Side chain changes in a minibinder for YopX

The target was YopX, an uncharacterized SPbeta prophage-derived protein from Bacillus subtilis.

Target sequence: MNTAYRVWDGEQMHYWDDEGLSLIIKSNGDWTLKRLYTDVLVPVVDSTNRNAALMWGAKVRGKFIYDRSIVKITSDDKESSDVCEVKFSDGVFQVDVSKISADYDVTAVGWVEYATIEVIGDVYQNPELLEGVK

Starting binder: DNLLPMPVNVNFLGMTRRLDLEASESMLEKIKTMTPEEGQAYIDRITEVIVKVVRPDKDVKENIEQFRADTRKGMVKAYNKVKAQ

Structure prediction before any mutation:
Amino acid sequence: MNTAYRVWDGEQMHYWDDEGLSLIIKSNGDWTLKRLYTDVLVPVVDSTNRNAALMWGAKVRGKFIYDRSIVKITSDDKESSDVCEVKFSDGVFQVDVSKISADYDVTAVGWVEYATIEVIGDVYQNPELLEGVK
Amino acid sequence: DNLLPMPVNVNFLGMTRRLDLEASESMLEKIKTMTPEEGQAYIDRITEVIVKVVRPDKDVKENIEQFRADTRKGMVKAYNKVKAQ
């Protein structure tokens, strides 16, 4: 399993594999993101910024899935679909599939085999995708 | 090439913000022999990088030219400190 991160700085998203990034995490959970600009390492954002967020990600079935992603879930028979947020909780990336499944509600993304999951955005860049969604 | 501390203090709208920049050791040595023209270009380059990456503060966005000017003053002080070593 490949582990990744991304940071929302309040305006832009930064991914772990962007060039020049350094993430410092202290034992108390505070973090700082810095980026190398040629010959100077500059603090971009840190955990004291209320508009910023650090999100963990992992490779799930060949794709990177991150905390706070927005996904469209479509049943295999295409009779049902939903738009929902991926949440990292209890050590796993979870989605609420209750609108497309009679038997399950909150389920790990890696266990959803009866539907297509498509990443369509995230809560920071696309908050409108969750408006009025149930 | 090691990265060494080059903190920049920015006094903006009555508050001081310390930016914990780090610069390459080779660049810090180069500063000591820069001409005035090279020094001004360096100060301006780093000032623009700082202004580009400061994100969260509505006061910065609404006062971007004042923030740039105050950041530049902080950079001048940081530059002069390195040059005098």

All structures and binding outcomes here were predicted by computer, not measured.

The first mutant was Q40E+V53E. Binder Q40 had no lasting target contact, while V53, also on helix 2, rested against target Y37 and V42. The modelled interaction was essentially unchanged, so the start remained the running best. E53 gained a salt bridge to target R35 and a hydrogen bond to Y37, contacts that leave the tie unexplained.

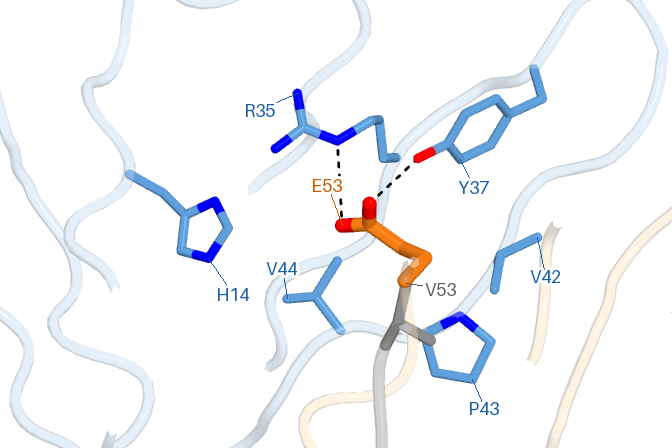
V53E near target R35, Y37, V42 and V44, with the old side chain gray, the new one orange and the target blue. Throughout, dashed lines are the polar contacts of just the one model drawn; some don't hold up in repeat predictions, and the text doesn't count them.

D20W+E22I replaced two binder residues that engaged target K34, D20 through a backbone hydrogen bond and E22 through a salt bridge. E22 also paired its backbone with target L41. The mutant ranked worse. The binder adopted a different pose, with W20 against target V97, Y104, Y114 and I117, and I22 on F93. The added hydrophobic surface may have favored this other patch.

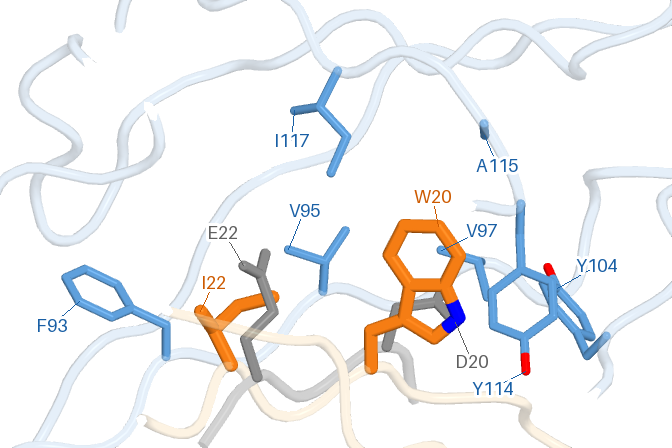
D20W+E22I near target F93, V95, Y104 and Y114, with the old binder overlaid on the new pose.

In L3F+V54Q, binder L3 on strand 1 had touched target L36 and L41, whereas V54 had no regular partner. This ranked slightly better and became the running best. F3 additionally reached target D39 and V40, and Q54 hydrogen-bonded to the backbone of target P43. Either the broader ring or the new amide could have helped.

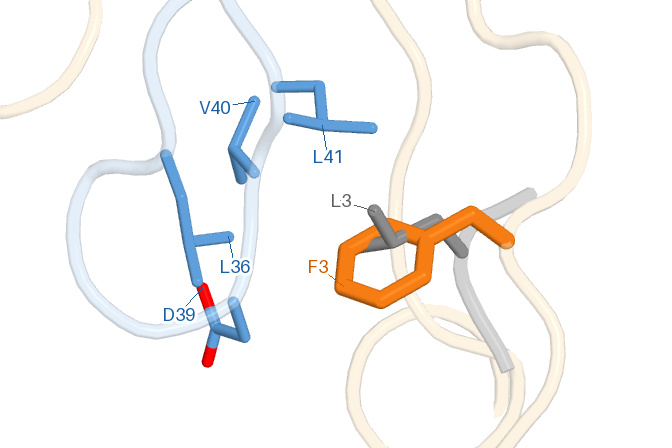
L3F beside target L36, D39, V40 and L41.

Next came D20E+Y42W, altering the binder loop residue bonded to target K34 and a helix 2 tyrosine that grazed target V40. Predicted binding held level, and neither substitution was kept. E20 preserved the backbone hydrogen bond, which need not depend on side chain length, and the larger W42 still only brushed the target.

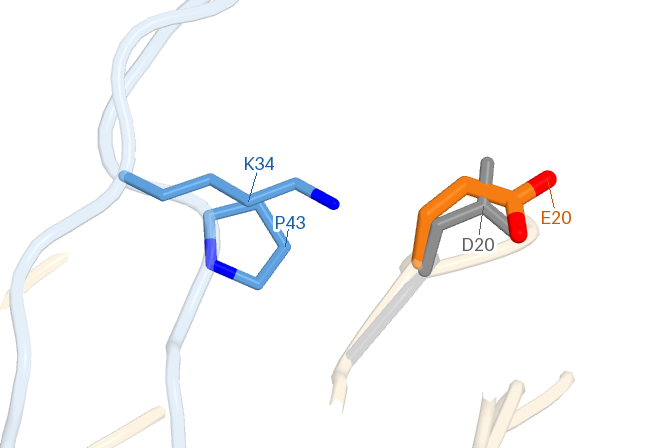
D20E with target K34 and P43.

L21W+M27R changed binder L21, nestled against target V40, V42 and P43, and M27, which leaned on target D39 from helix 1. By the model, this mutant was far less likely to bind, and it could not be placed reliably. Tryptophan may have been too bulky for the leucine's niche, though the arginine could also have been responsible.

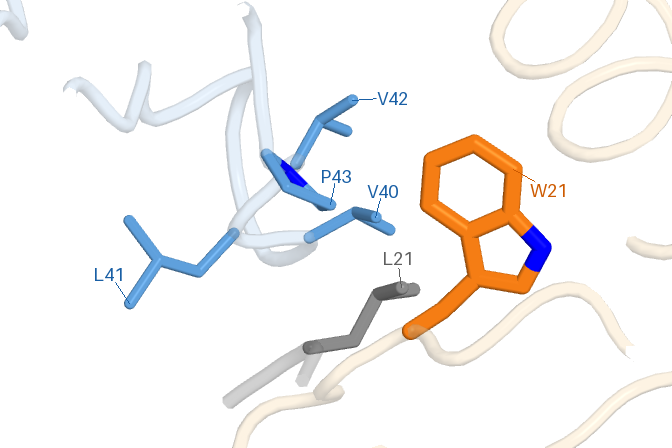
L21W with target V40, L41, V42 and P43.

P56Y+K61S replaced a binder loop proline lying against target D9 and E11, and a helix 3 lysine salt-bridged to that same E11. The modelled interaction got weaker. Y56 touched target E11, V44 and V45 but not D9, while S61 made no consistent contact. Losing the charge pair may have mattered, as may exchanging a rigid proline for a large aromatic residue.

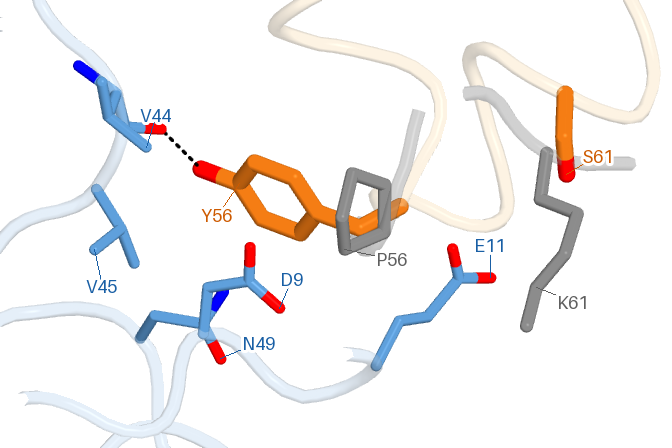
P56Y+K61S near target D9, E11, V44 and V45.

Y42F+V53E acted on binder helix 2, where Y42 skimmed target V40 and V53 touched target Y37. The pair was predicted to stabilize the complex and joined the running best. F42, lacking the hydroxyl, settled onto target V40. E53 formed a salt bridge with target R35, hydrogen-bonded to Y37 and lay against V42 and V44. Since V53E had earlier given a tie in different company, the gain may have come from F42 or from the combination.

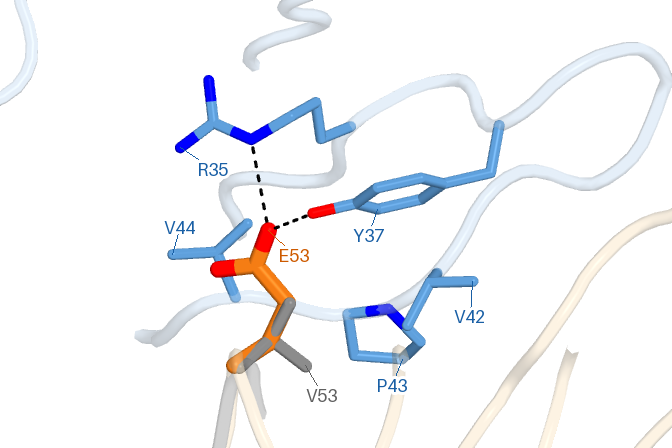
V53E among target R35, Y37, V42, P43 and V44.

E22I+R45Y removed the binder's salt bridge to target K34 and replaced an arginine at the fringe of target Y37 and T38. The ranking hardly moved, and the running best stood. I22 kept the backbone pairing with target L41 and rested on K34, while Y45 lay against target Y37 and T38. New packing may have offset the lost charge pair. Evidently E22I did not always force a different pose.

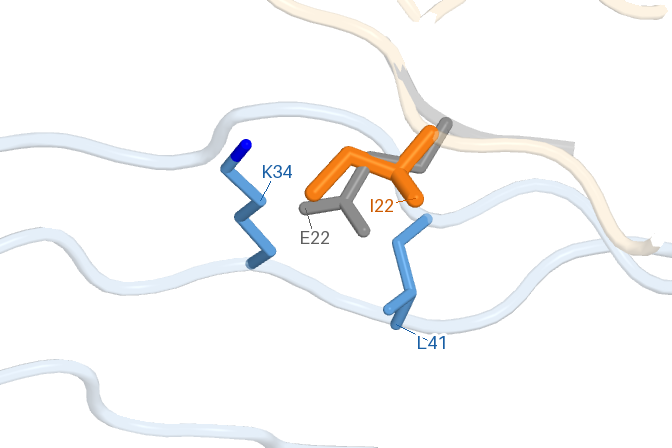
E22I beside target K34 and L41.

R45L+V49A altered that same loosely engaged binder arginine and, one helical turn away, a valine touching target Y37. The modelled interaction got stronger, and both substitutions were carried forward. L45 met target T38, A49 still touched target Y37, and binder M6 now reached target V40. Smaller nonpolar side chains perhaps let the helix sit more snugly, although neither was tested alone.

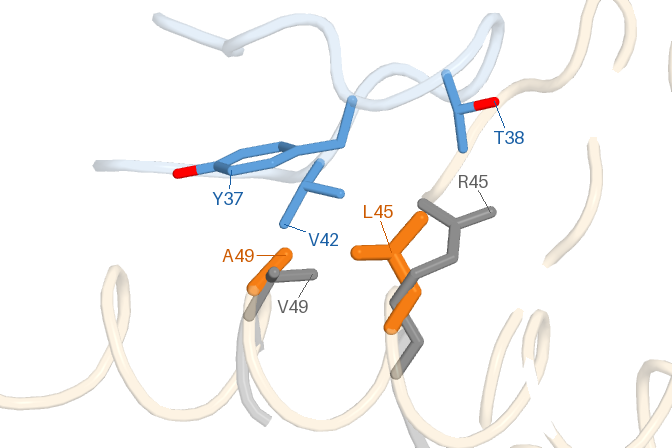
R45L+V49A with target Y37, T38 and V42.

F3A+K61R exchanged the binder ring covering target L36, D39 and L41, and the lysine paired with target E11. It ranked about the same and was set aside. A3 was left with a glancing contact to target L41, and R61 with one to target E11. These losses do not explain the tie, but suggest that neither the ring nor the salt bridge was essential.

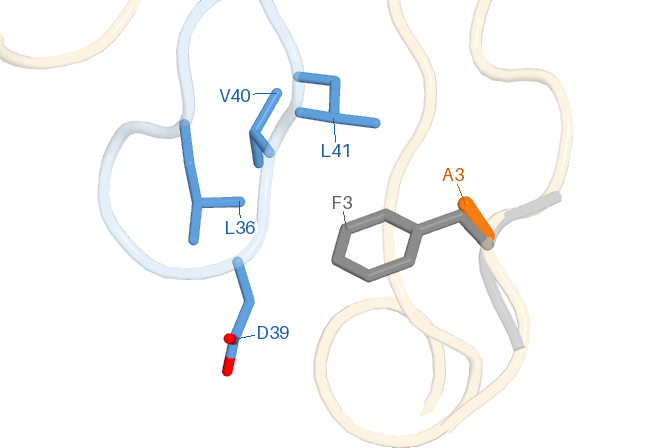
F3A near target L36, D39, V40 and L41.

In S24T+M27L, binder S24 had shared a backbone hydrogen bond with target D39, and M27 had touched target T38 and D39. The model found binding about equally likely, leaving the running best in place. T24 retained the backbone bond and L27 still met target D39, so these conservative replacements apparently did much the same jobs.

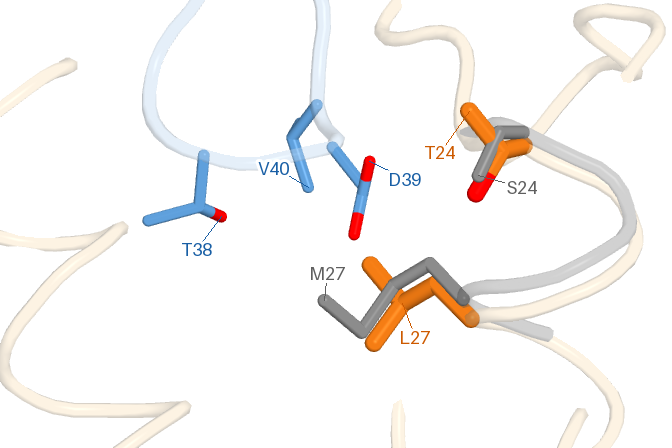
S24T+M27L beside target T38, D39 and V40.

N9E+I46L combined a binder strand 2 position lacking any stable target contact with a helix 2 isoleucine resting on target V40. Predicted stability was similar, and the pair was not retained. L46 touched target T38 and V40, while binder L45 lost its contact with T38, possibly just a redistribution of packing.

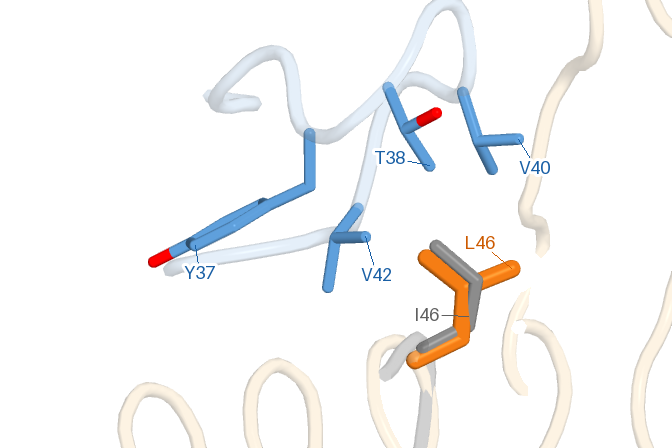
I46L with target Y37, T38, V40 and V42.

S24R+R55K changed the binder serine paired with target D39 and an arginine that scarcely reached target E11. It ranked far worse. K55 gained a salt bridge to target D9, but the pose shifted, R24 lost the backbone pairing and binder F3 came away from its patch. A long side chain at position 24 probably fitted poorly where the two backbones met, despite the acidic partner nearby.

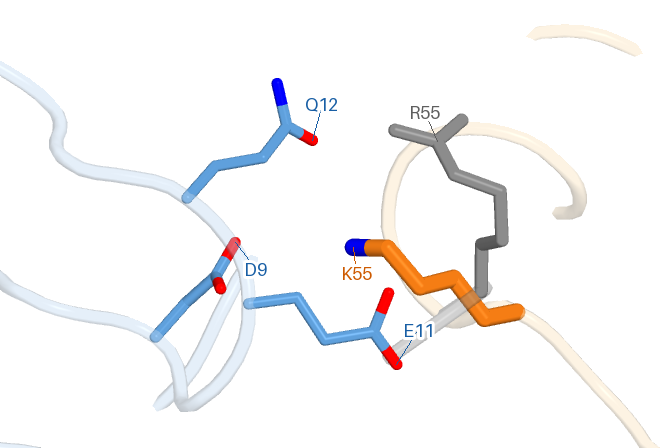
R55K near target D9, E11 and Q12.

S24K+A49L replaced the same binder serine and the alanine facing target Y37. This was predicted to destabilize the complex greatly, and no dependable pose emerged. Crowding at either site was plausible: position 24 had accepted threonine, and position 49 valine and alanine, all shorter than these replacements.

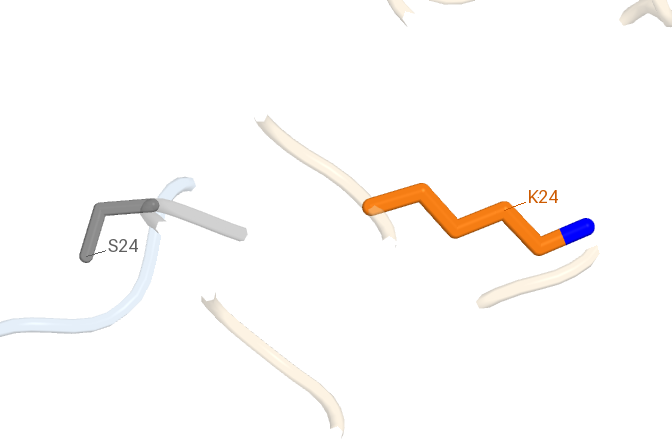
S24K with the old binder overlaid on the new pose and no target residue near enough to draw.

G39K+E53V changed a binder helix 2 glycine with no persistent target contact, and the glutamate bonded to target R35 and Y37. The modelled interaction became far weaker, with the binder's placement uncertain. Valine could not supply those polar bonds, but earlier designs had docked with V53, so lysine may also have disturbed the binder's own fold.

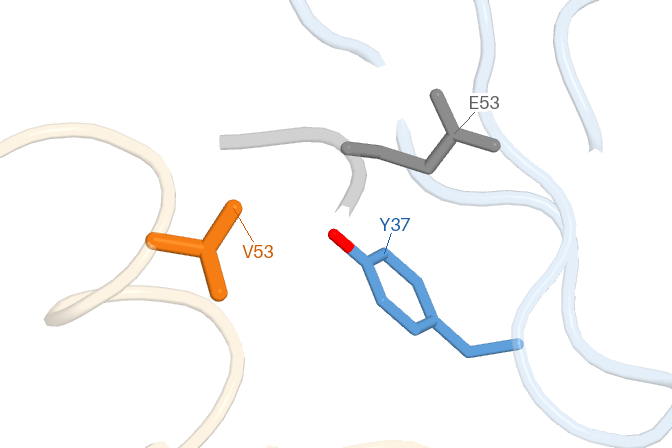
E53V near target Y37, with the old binder overlaid on the new pose.

The best design overall was L3F+Y42F+R45L+V49A+V53E+V54Q, which ranked far better than the start and had a confidently predicted interface.

Final binder: DNFLPMPVNVNFLGMTRRLDLEASESMLEKIKTMTPEEGQAFIDLITEAIVKEQRPDKDVKENIEQFRADTRKGMVKAYNKVKAQ

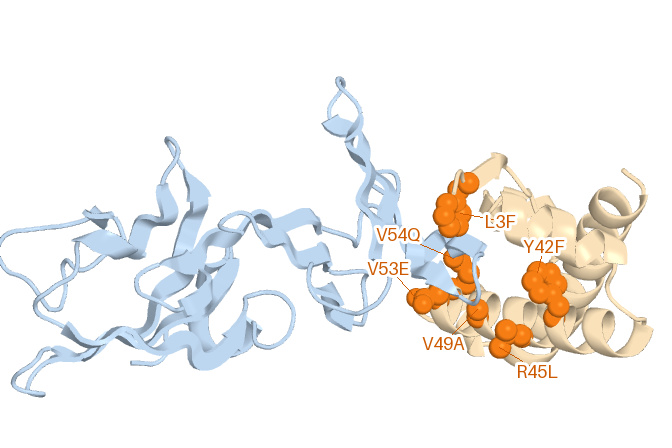
The final complex, with the target pale blue, the binder pale orange and side chains that differ from the start as orange spheres.

The predictions favor a binder that pairs its backbone with target L41 and D39 through positions 22 and 24, with a small serine or threonine at 24. Around target V40 they favor nonpolar binder residues: leucine at 21, phenylalanine at 42, and isoleucine or leucine at 46. Along helix 2, the preferred combination has L45 and A49 against target T38 and Y37, glutamate at 53 for target R35 and Y37, and glutamine at 54 for the backbone of target P43. The binder's ring at 3 and salt bridges from 22 and 61 appear more negotiable.

The predictions disfavor mutants with long basic residues at binder position 24, or bulky aromatics at 20, 21 or 56. Arginine at 27, lysine at 39 and leucine at 49 are also suspect. Because substitutions came in pairs, each of these preferences remains an inference.